An exposed strand edge asks a binder to satisfy backbone hydrogen bonds while also covering the greasy and charged side chains on either side. That was the problem posed by this site on an endonuclease/exonuclease/phosphatase family protein from Geodermatophilaceae. All structures and effects on binding described here were computed, and none was measured.

Target sequence: MALYTAKFPGSRSYEAEIDRAVDWIEAASGEGPVVLAGDFNSPITTTQKQYDQVARRLDNLGLVDVYRTARDLEHGEPPVEATYYHHRRRERGFHIDHIWLPADWADGAKVDVGDFDTWIAPGLSDHVPVTAHLDDSRFMATL

Starting 80-residue minibinder: MSEEERRELEERIIRIILSVVAYFDPDATDEEKAALIRELRRLFRDNDDSFTRTARLGDYEFDIFIRLGGGMLLIIRIRR

Predicted structure:
Amino acid sequence: MALYTAKFPGSRSYEAEIDRAVDWIEAASGEGPVVLAGDFNSPITTTQKQYDQVARRLDNLGLVDVYRTARDLEHGEPPVEATYYHHRRRERGFHIDHIWLPADWADGAKVDVGDFDTWIAPGLSDHVPVTAHLDDSRFMATL
Amino acid sequence: MSEEERRELEERIIRIILSVVAYFDPDATDEEKAALIRELRRLFRDNDDSFTRTARLGDYEFDIFIRLGGGMLLIIRIRR
């Protein structure tokens, strides 16, 4: 618990960094398609409300959360898989890693989320991989 | 972050960027991609936190934002 707070003791929160990154994208929104991938740290230190605000901004830019699209999750529905396990404990799972793609790319995309027993229980990581596959298999993003 | 975790993250970031390049710019040459990789590895060595870089491959420019501290965040904007 305190460890995650201590990781970001500086002048800047995850929320502020994500907001600045989205500001950067929005400033040039007409220049071409955008891909975002990474650790949004929600809902651990970023509230669900704050993440939902970021998600709305990205949606307005024509992007979709590829995991939620592949799982046919409606707005407000919780994720069905975790990407991170706090202290590597099975009961402490959170979905904080996201891949955002242009909406027309995400049509037909498949998403794999690694399982706890393969990645977390052996001590390999506290995150599992999240992999997006597009139809032609030339695009694969693994978080 | 340990040195091993950092190196794994850097390689993951490179792999994602190359996947994006391959998807948008299939005519990017192997030499152009290799030059991008060398530049990214230099930037990883020189930066502990976040950086941006614009790279031109073929007819496209790729504006790349990378955050390394406190968890990875990668943003790529593709411009023609």

In the starting model, the binder's third strand paired with the target's backbone from P33 to D39. Its sheet faced the target helix bearing E17, A21 and W24, while its first helix lay against target W105 and the stretch from F139 to L143. Each candidate was built on the running best and compared with it, and every swap refers to the binder.

Predicted binding was improved by I75V, in the third strand. The isoleucine had touched target A21, W24, I25 and L36, whereas valine kept W24 and I25, and binder L73 gained contact with target I18. A smaller β-branched side chain may have let the strand settle more comfortably against the helix. This became the running best.

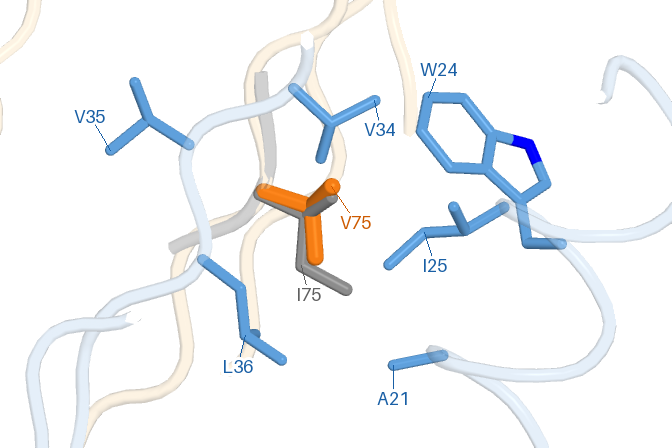
I75V, with the old side chain in gray, the new one in orange and target residues, including A21, W24, I25 and L36, in blue. In every panel, a dashed line is a polar contact in that particular model; the text follows the consensus of the predictions, so the two can differ.

R15N left predicted binding essentially unchanged. Neither residue at this first-helix position made steady contact with the target, which probably explains why the charge was dispensable. The swap was not kept.

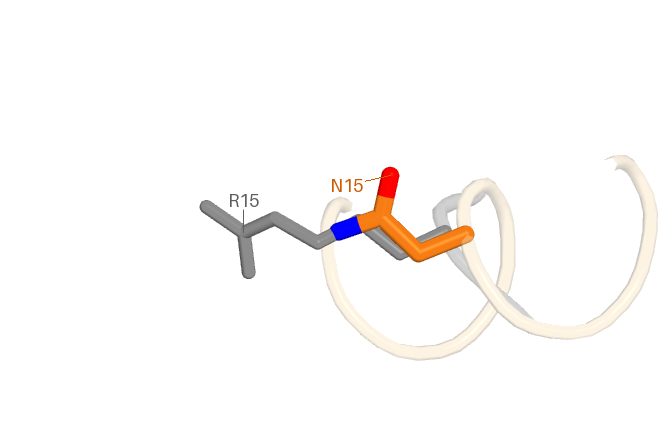
R15N, with no target residue near enough to be drawn.

With I16T+D49N+L74A, predicted affinity decreased sharply. The pose shifted, although T16 still touched target A141 and added a hydrogen bond to the backbone of T142. Binder loop position 49 stayed clear of the target, and A74 preserved the backbone bond to target A37. Lost hydrophobic bulk at 16 or 74 could have been responsible, but the effects could not be separated.

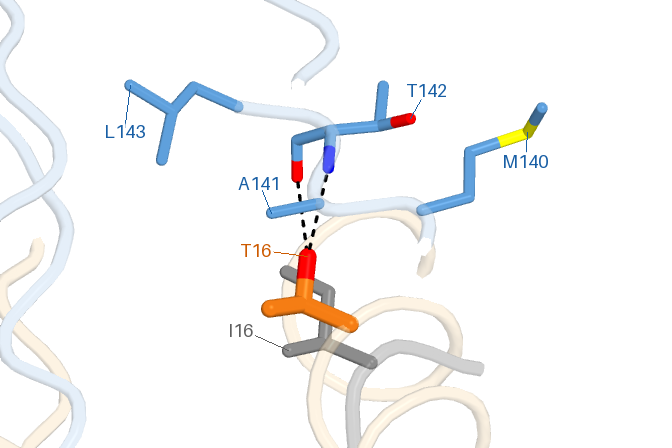
I16T beside target M140, A141, T142 and L143.

F65R, in the second strand, was strongly disfavored by the calculation. Phenylalanine had covered target A21 and W24; arginine held only W24, and the binder moved. A flexible, charged side chain was presumably a poor substitute for a ring on this nonpolar patch.

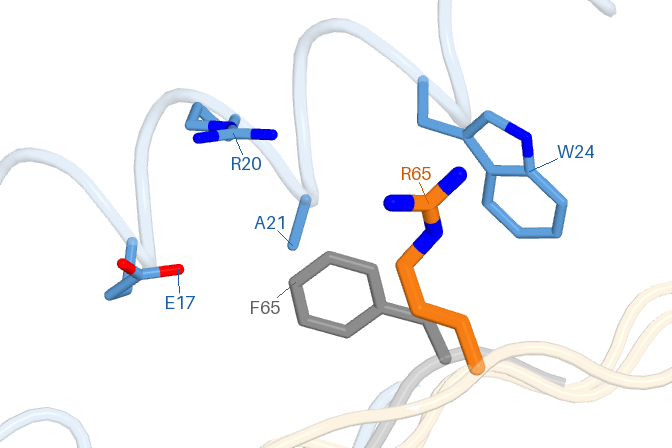
F65R near target E17, R20, A21 and W24.

For R53Y+G71F+L74V, predicted affinity increased. The loop glycine had only grazed target Y14 and D39, whereas F71 rested against Y14, E17 and D39, though binder G70 lost its backbone bond to Y14. Position 53 made no steady target contact before or after, and V74 maintained the pairing with target A37. The added ring surface and valine's preference for strands were both plausible contributors, but neither was isolated. All three swaps entered the running best.

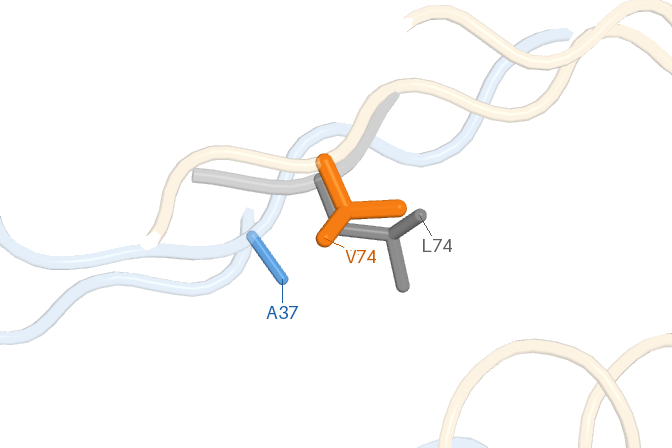
L74V beside target A37.

I66A made no appreciable difference to predicted binding and was set aside. This second-strand position had no steady target contact with either side chain, and the model tolerated the smaller one even though binder R77 lost touch with target W24.

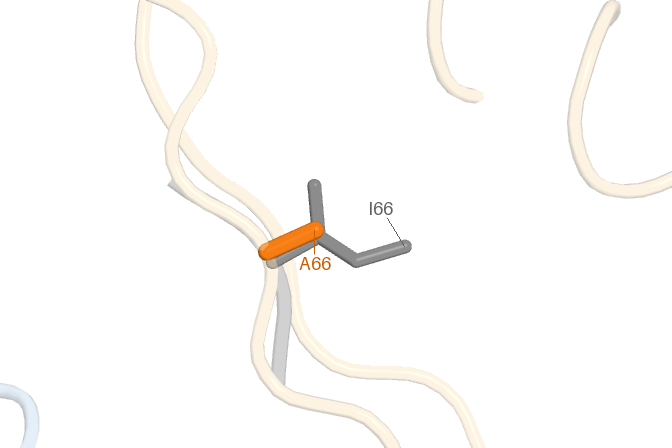
I66A, with no target residue within drawing range.

Tried on the updated running best, F65R again reduced predicted binding greatly. The ring had by then been touching target R20 as well as A21 and W24, and arginine retained only W24. Besides uncovering nonpolar surface, the swap put a positive charge near R20, which may have added to the cost.

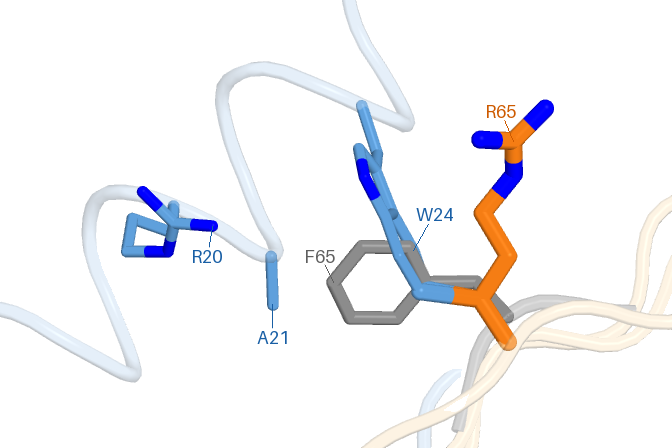
F65R with target R20, A21 and W24.

The calculation heavily disfavored R77Y. In the third strand, arginine had reached across target W24, A28, E31, G32 and V34 and hydrogen-bonded to the backbone of I25. The tyrosine variant could not be placed reliably on the target, so its contacts were unknown. A rigid ring may have been unable to follow the arginine's path.

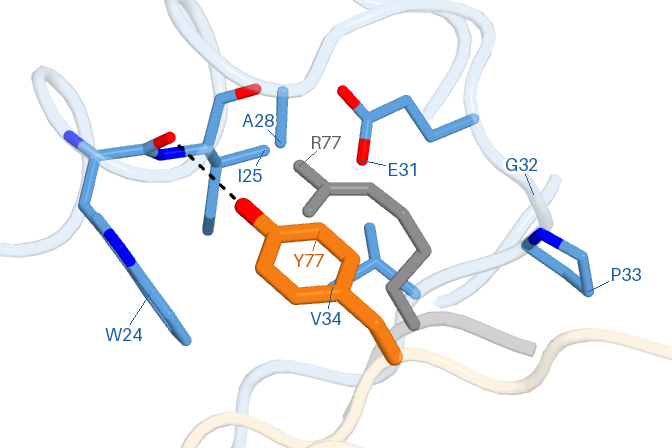
R77Y among target W24, I25, A28, E31, G32 and V34.

R77M also brought a large decrease in predicted affinity. Methionine touched only target V34, the bond to I25 disappeared and the pose shifted. Together with the tyrosine result, this suggested that flexibility alone was insufficient, and that the position needed arginine's reach and its charged, hydrogen-bonding tip.

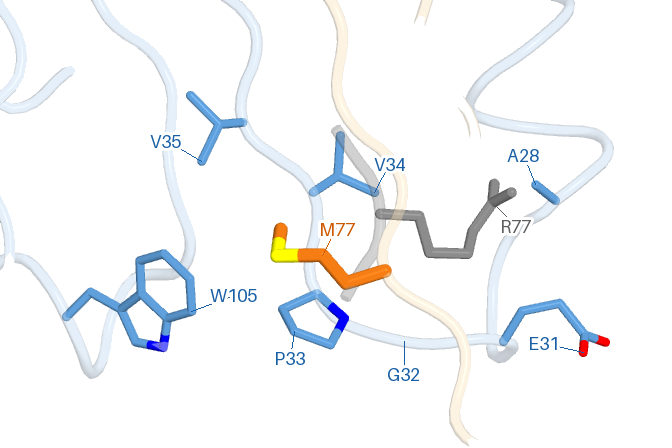
R77M near target A28, E31, G32, P33 and V34.

Predicted binding was about the same with I76V, which was not adopted. Both residues made the third strand's backbone bond to target V35, and valine preserved the β-branched shape. Binder R77 lost its hydrogen bond to target I25 without evident cost, so that bond alone was unlikely to explain the arginine's value.

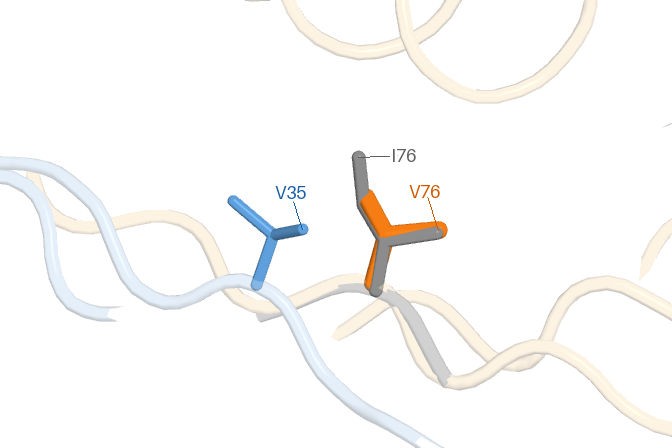
I76V beside target V35.

I64V reduced predicted binding by a wide margin. Either side chain at this second-strand position merely brushed target W24, so direct contacts did not explain the result. Binder R77 lost contact with target W24 and G32, which hinted at an indirect change in how the sheet sat.

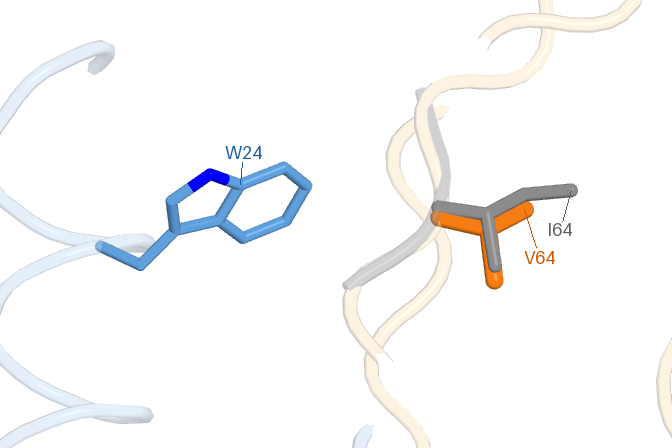
I64V near target W24.

R67F+G70P+V74L was markedly disfavored by the calculation. F67 kept the contact with target E17, added F8 and removed a like charge near R20, but could no longer complement the glutamate's charge. P70 only skimmed target R12 and Y14, and L74 still paired with A37. Proline's constraint on the loop or the loss of β-branching at 74 might also have mattered; no single swap could be blamed.

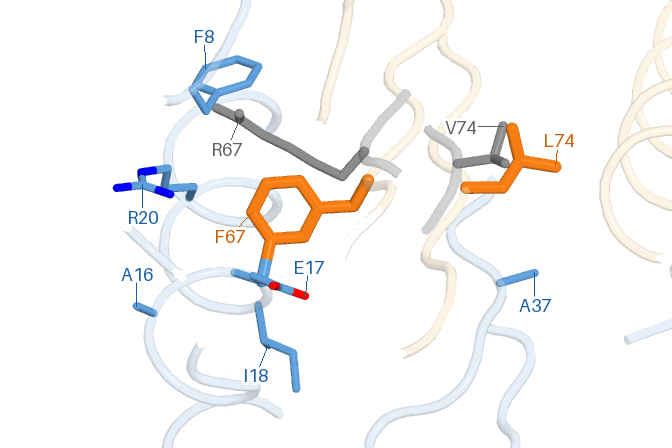
R67F and V74L with target F8, E17, R20 and A37.

E8R had no clear effect on predicted affinity and was not carried forward. Neither side chain at this first-helix position engaged the target steadily, consistent with a surface site indifferent to charge reversal.

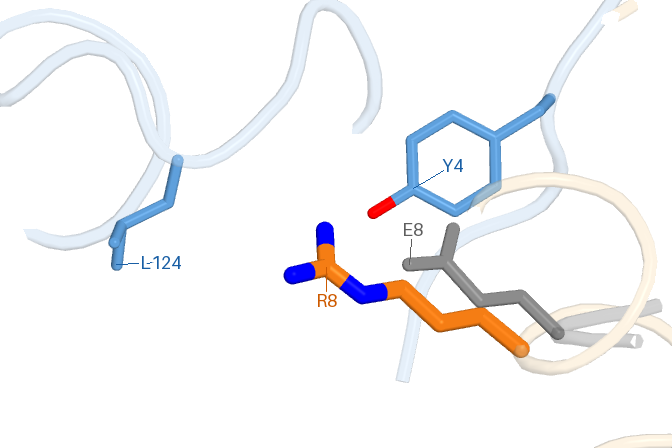
E8R with target Y4 and L124.

Predicted binding was severely reduced by R12E+D63F+F71I. Binder R12 had touched target L143, D63 had lain against W24, and F71 had covered Y14, E17 and D39. With three separate parts of the interface altered and no dependable pose for the variant, the cause remained unresolved.

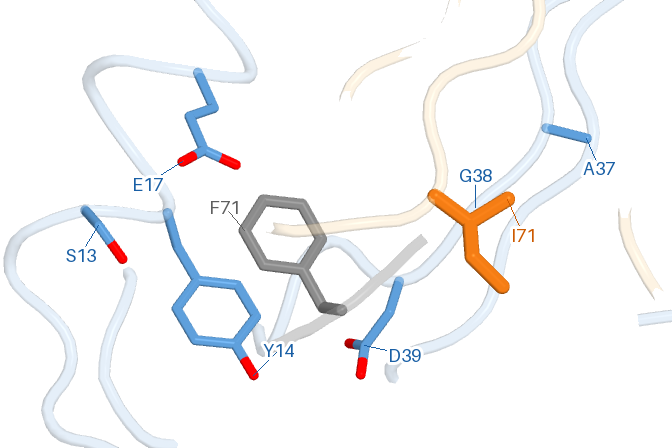
F71I, overlaid on the earlier design's pose, near target Y14, E17 and D39.

On its own, D63I caused a steep decrease in predicted affinity. The second-strand aspartate had touched target W24, so a hydrophobic replacement might have seemed natural, yet the variant found no convincing pose. The position may have needed a small or polar side chain, an inference also compatible with the preceding candidate containing D63F.

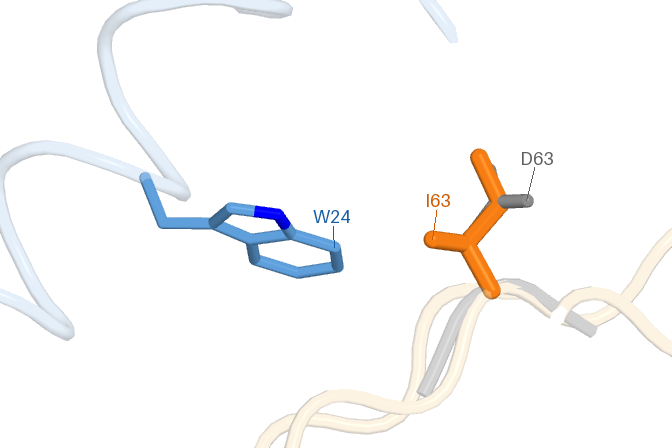
D63I, overlaid on the earlier design's pose, beside target W24.

F71H left predicted binding roughly unchanged. Histidine kept target Y14 and D39, exchanged E17 for N41 and hydrogen-bonded to D39, while binder S50 and T52 made new hydrogen bonds elsewhere. A polar ring apparently served as well as a nonpolar one at this mixed patch. The running best retained phenylalanine.

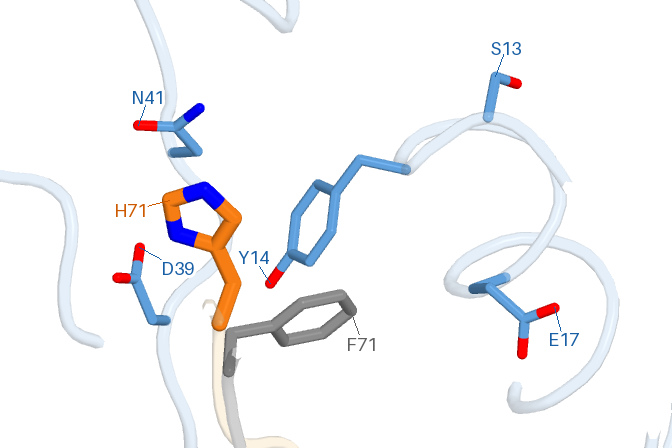
F71H with target Y14, E17, D39 and N41.

I76L was strongly disfavored by the calculation. The backbone bond to target V35 survived, but neighboring binder R77 lost its contact with target G32 and its bond to I25. Since valine had been tolerated here, the likely issue was shape: leucine lacks the β-branching that helps hold a strand extended.

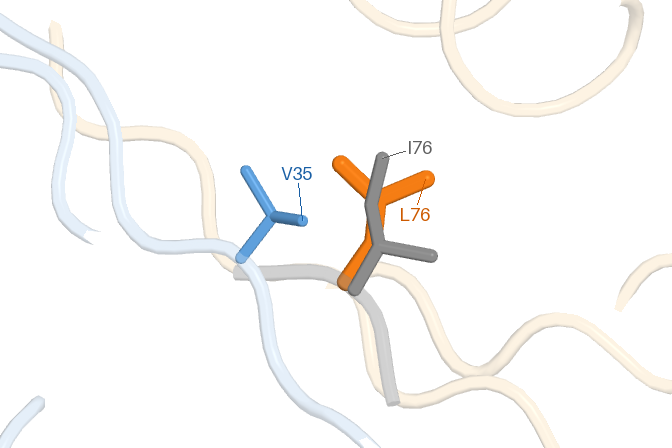
I76L beside target V35.

With I16M+A22I+I76L, predicted binding was again greatly reduced. In the first helix, M16 still touched target A141, and position 22 remained without steady contact. L76 paired with target V35, but binder R77 again lost G32 and I25, despite gaining a salt bridge to E31. I76L had produced a large drop by itself, so little could be concluded about the helix swaps.

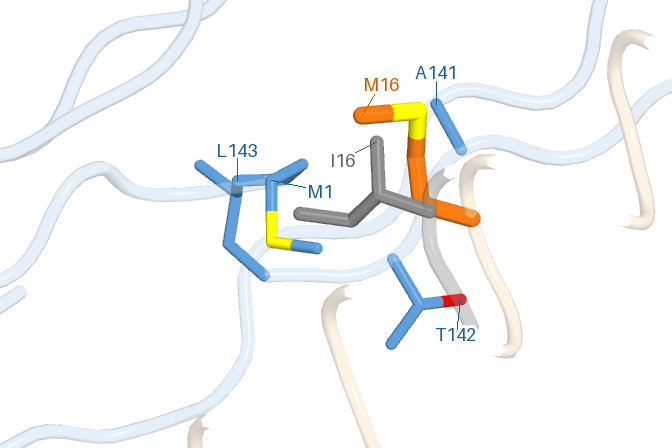
I16M near target A141, T142 and L143.

The best design overall carried R53Y+G71F+L74V+I75V. The calculation favored it far above the start, and its interface was predicted with confidence.

Final sequence: MSEEERRELEERIIRIILSVVAYFDPDATDEEKAALIRELRRLFRDNDDSFTYTARLGDYEFDIFIRLGGFMLVVIRIRR

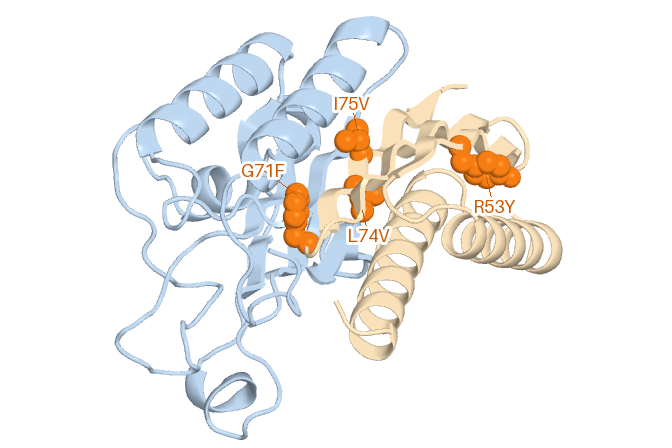
The final complex, with the target in pale blue, the binder in pale orange and side chains that differ from the start as orange spheres.

Taken together, the predictions favored a binder strand paired through positions 72, 74, 76 and 78 with target D39, A37, V35 and P33. Along that strand they favored a compact valine at 75, isoleucine or valine at 76, and arginine at 77 reaching toward target A28 and E31. Around target W24, they preferred phenylalanine at binder 65 and aspartate at 63, supported by isoleucine at 64. Either phenylalanine or histidine suited 71, beside target Y14 and D39, while valine at 74 had support only in combination. Binder I16, S19, Y23 and F24 covered the flank from target W105 to A141, though none was tested alone, and positions 8, 15 and 66 tolerated the changes tried. The predictions argued against arginine at 65, leucine at 76, tyrosine or methionine at 77, a bulky hydrophobe at 63 and trimming I64.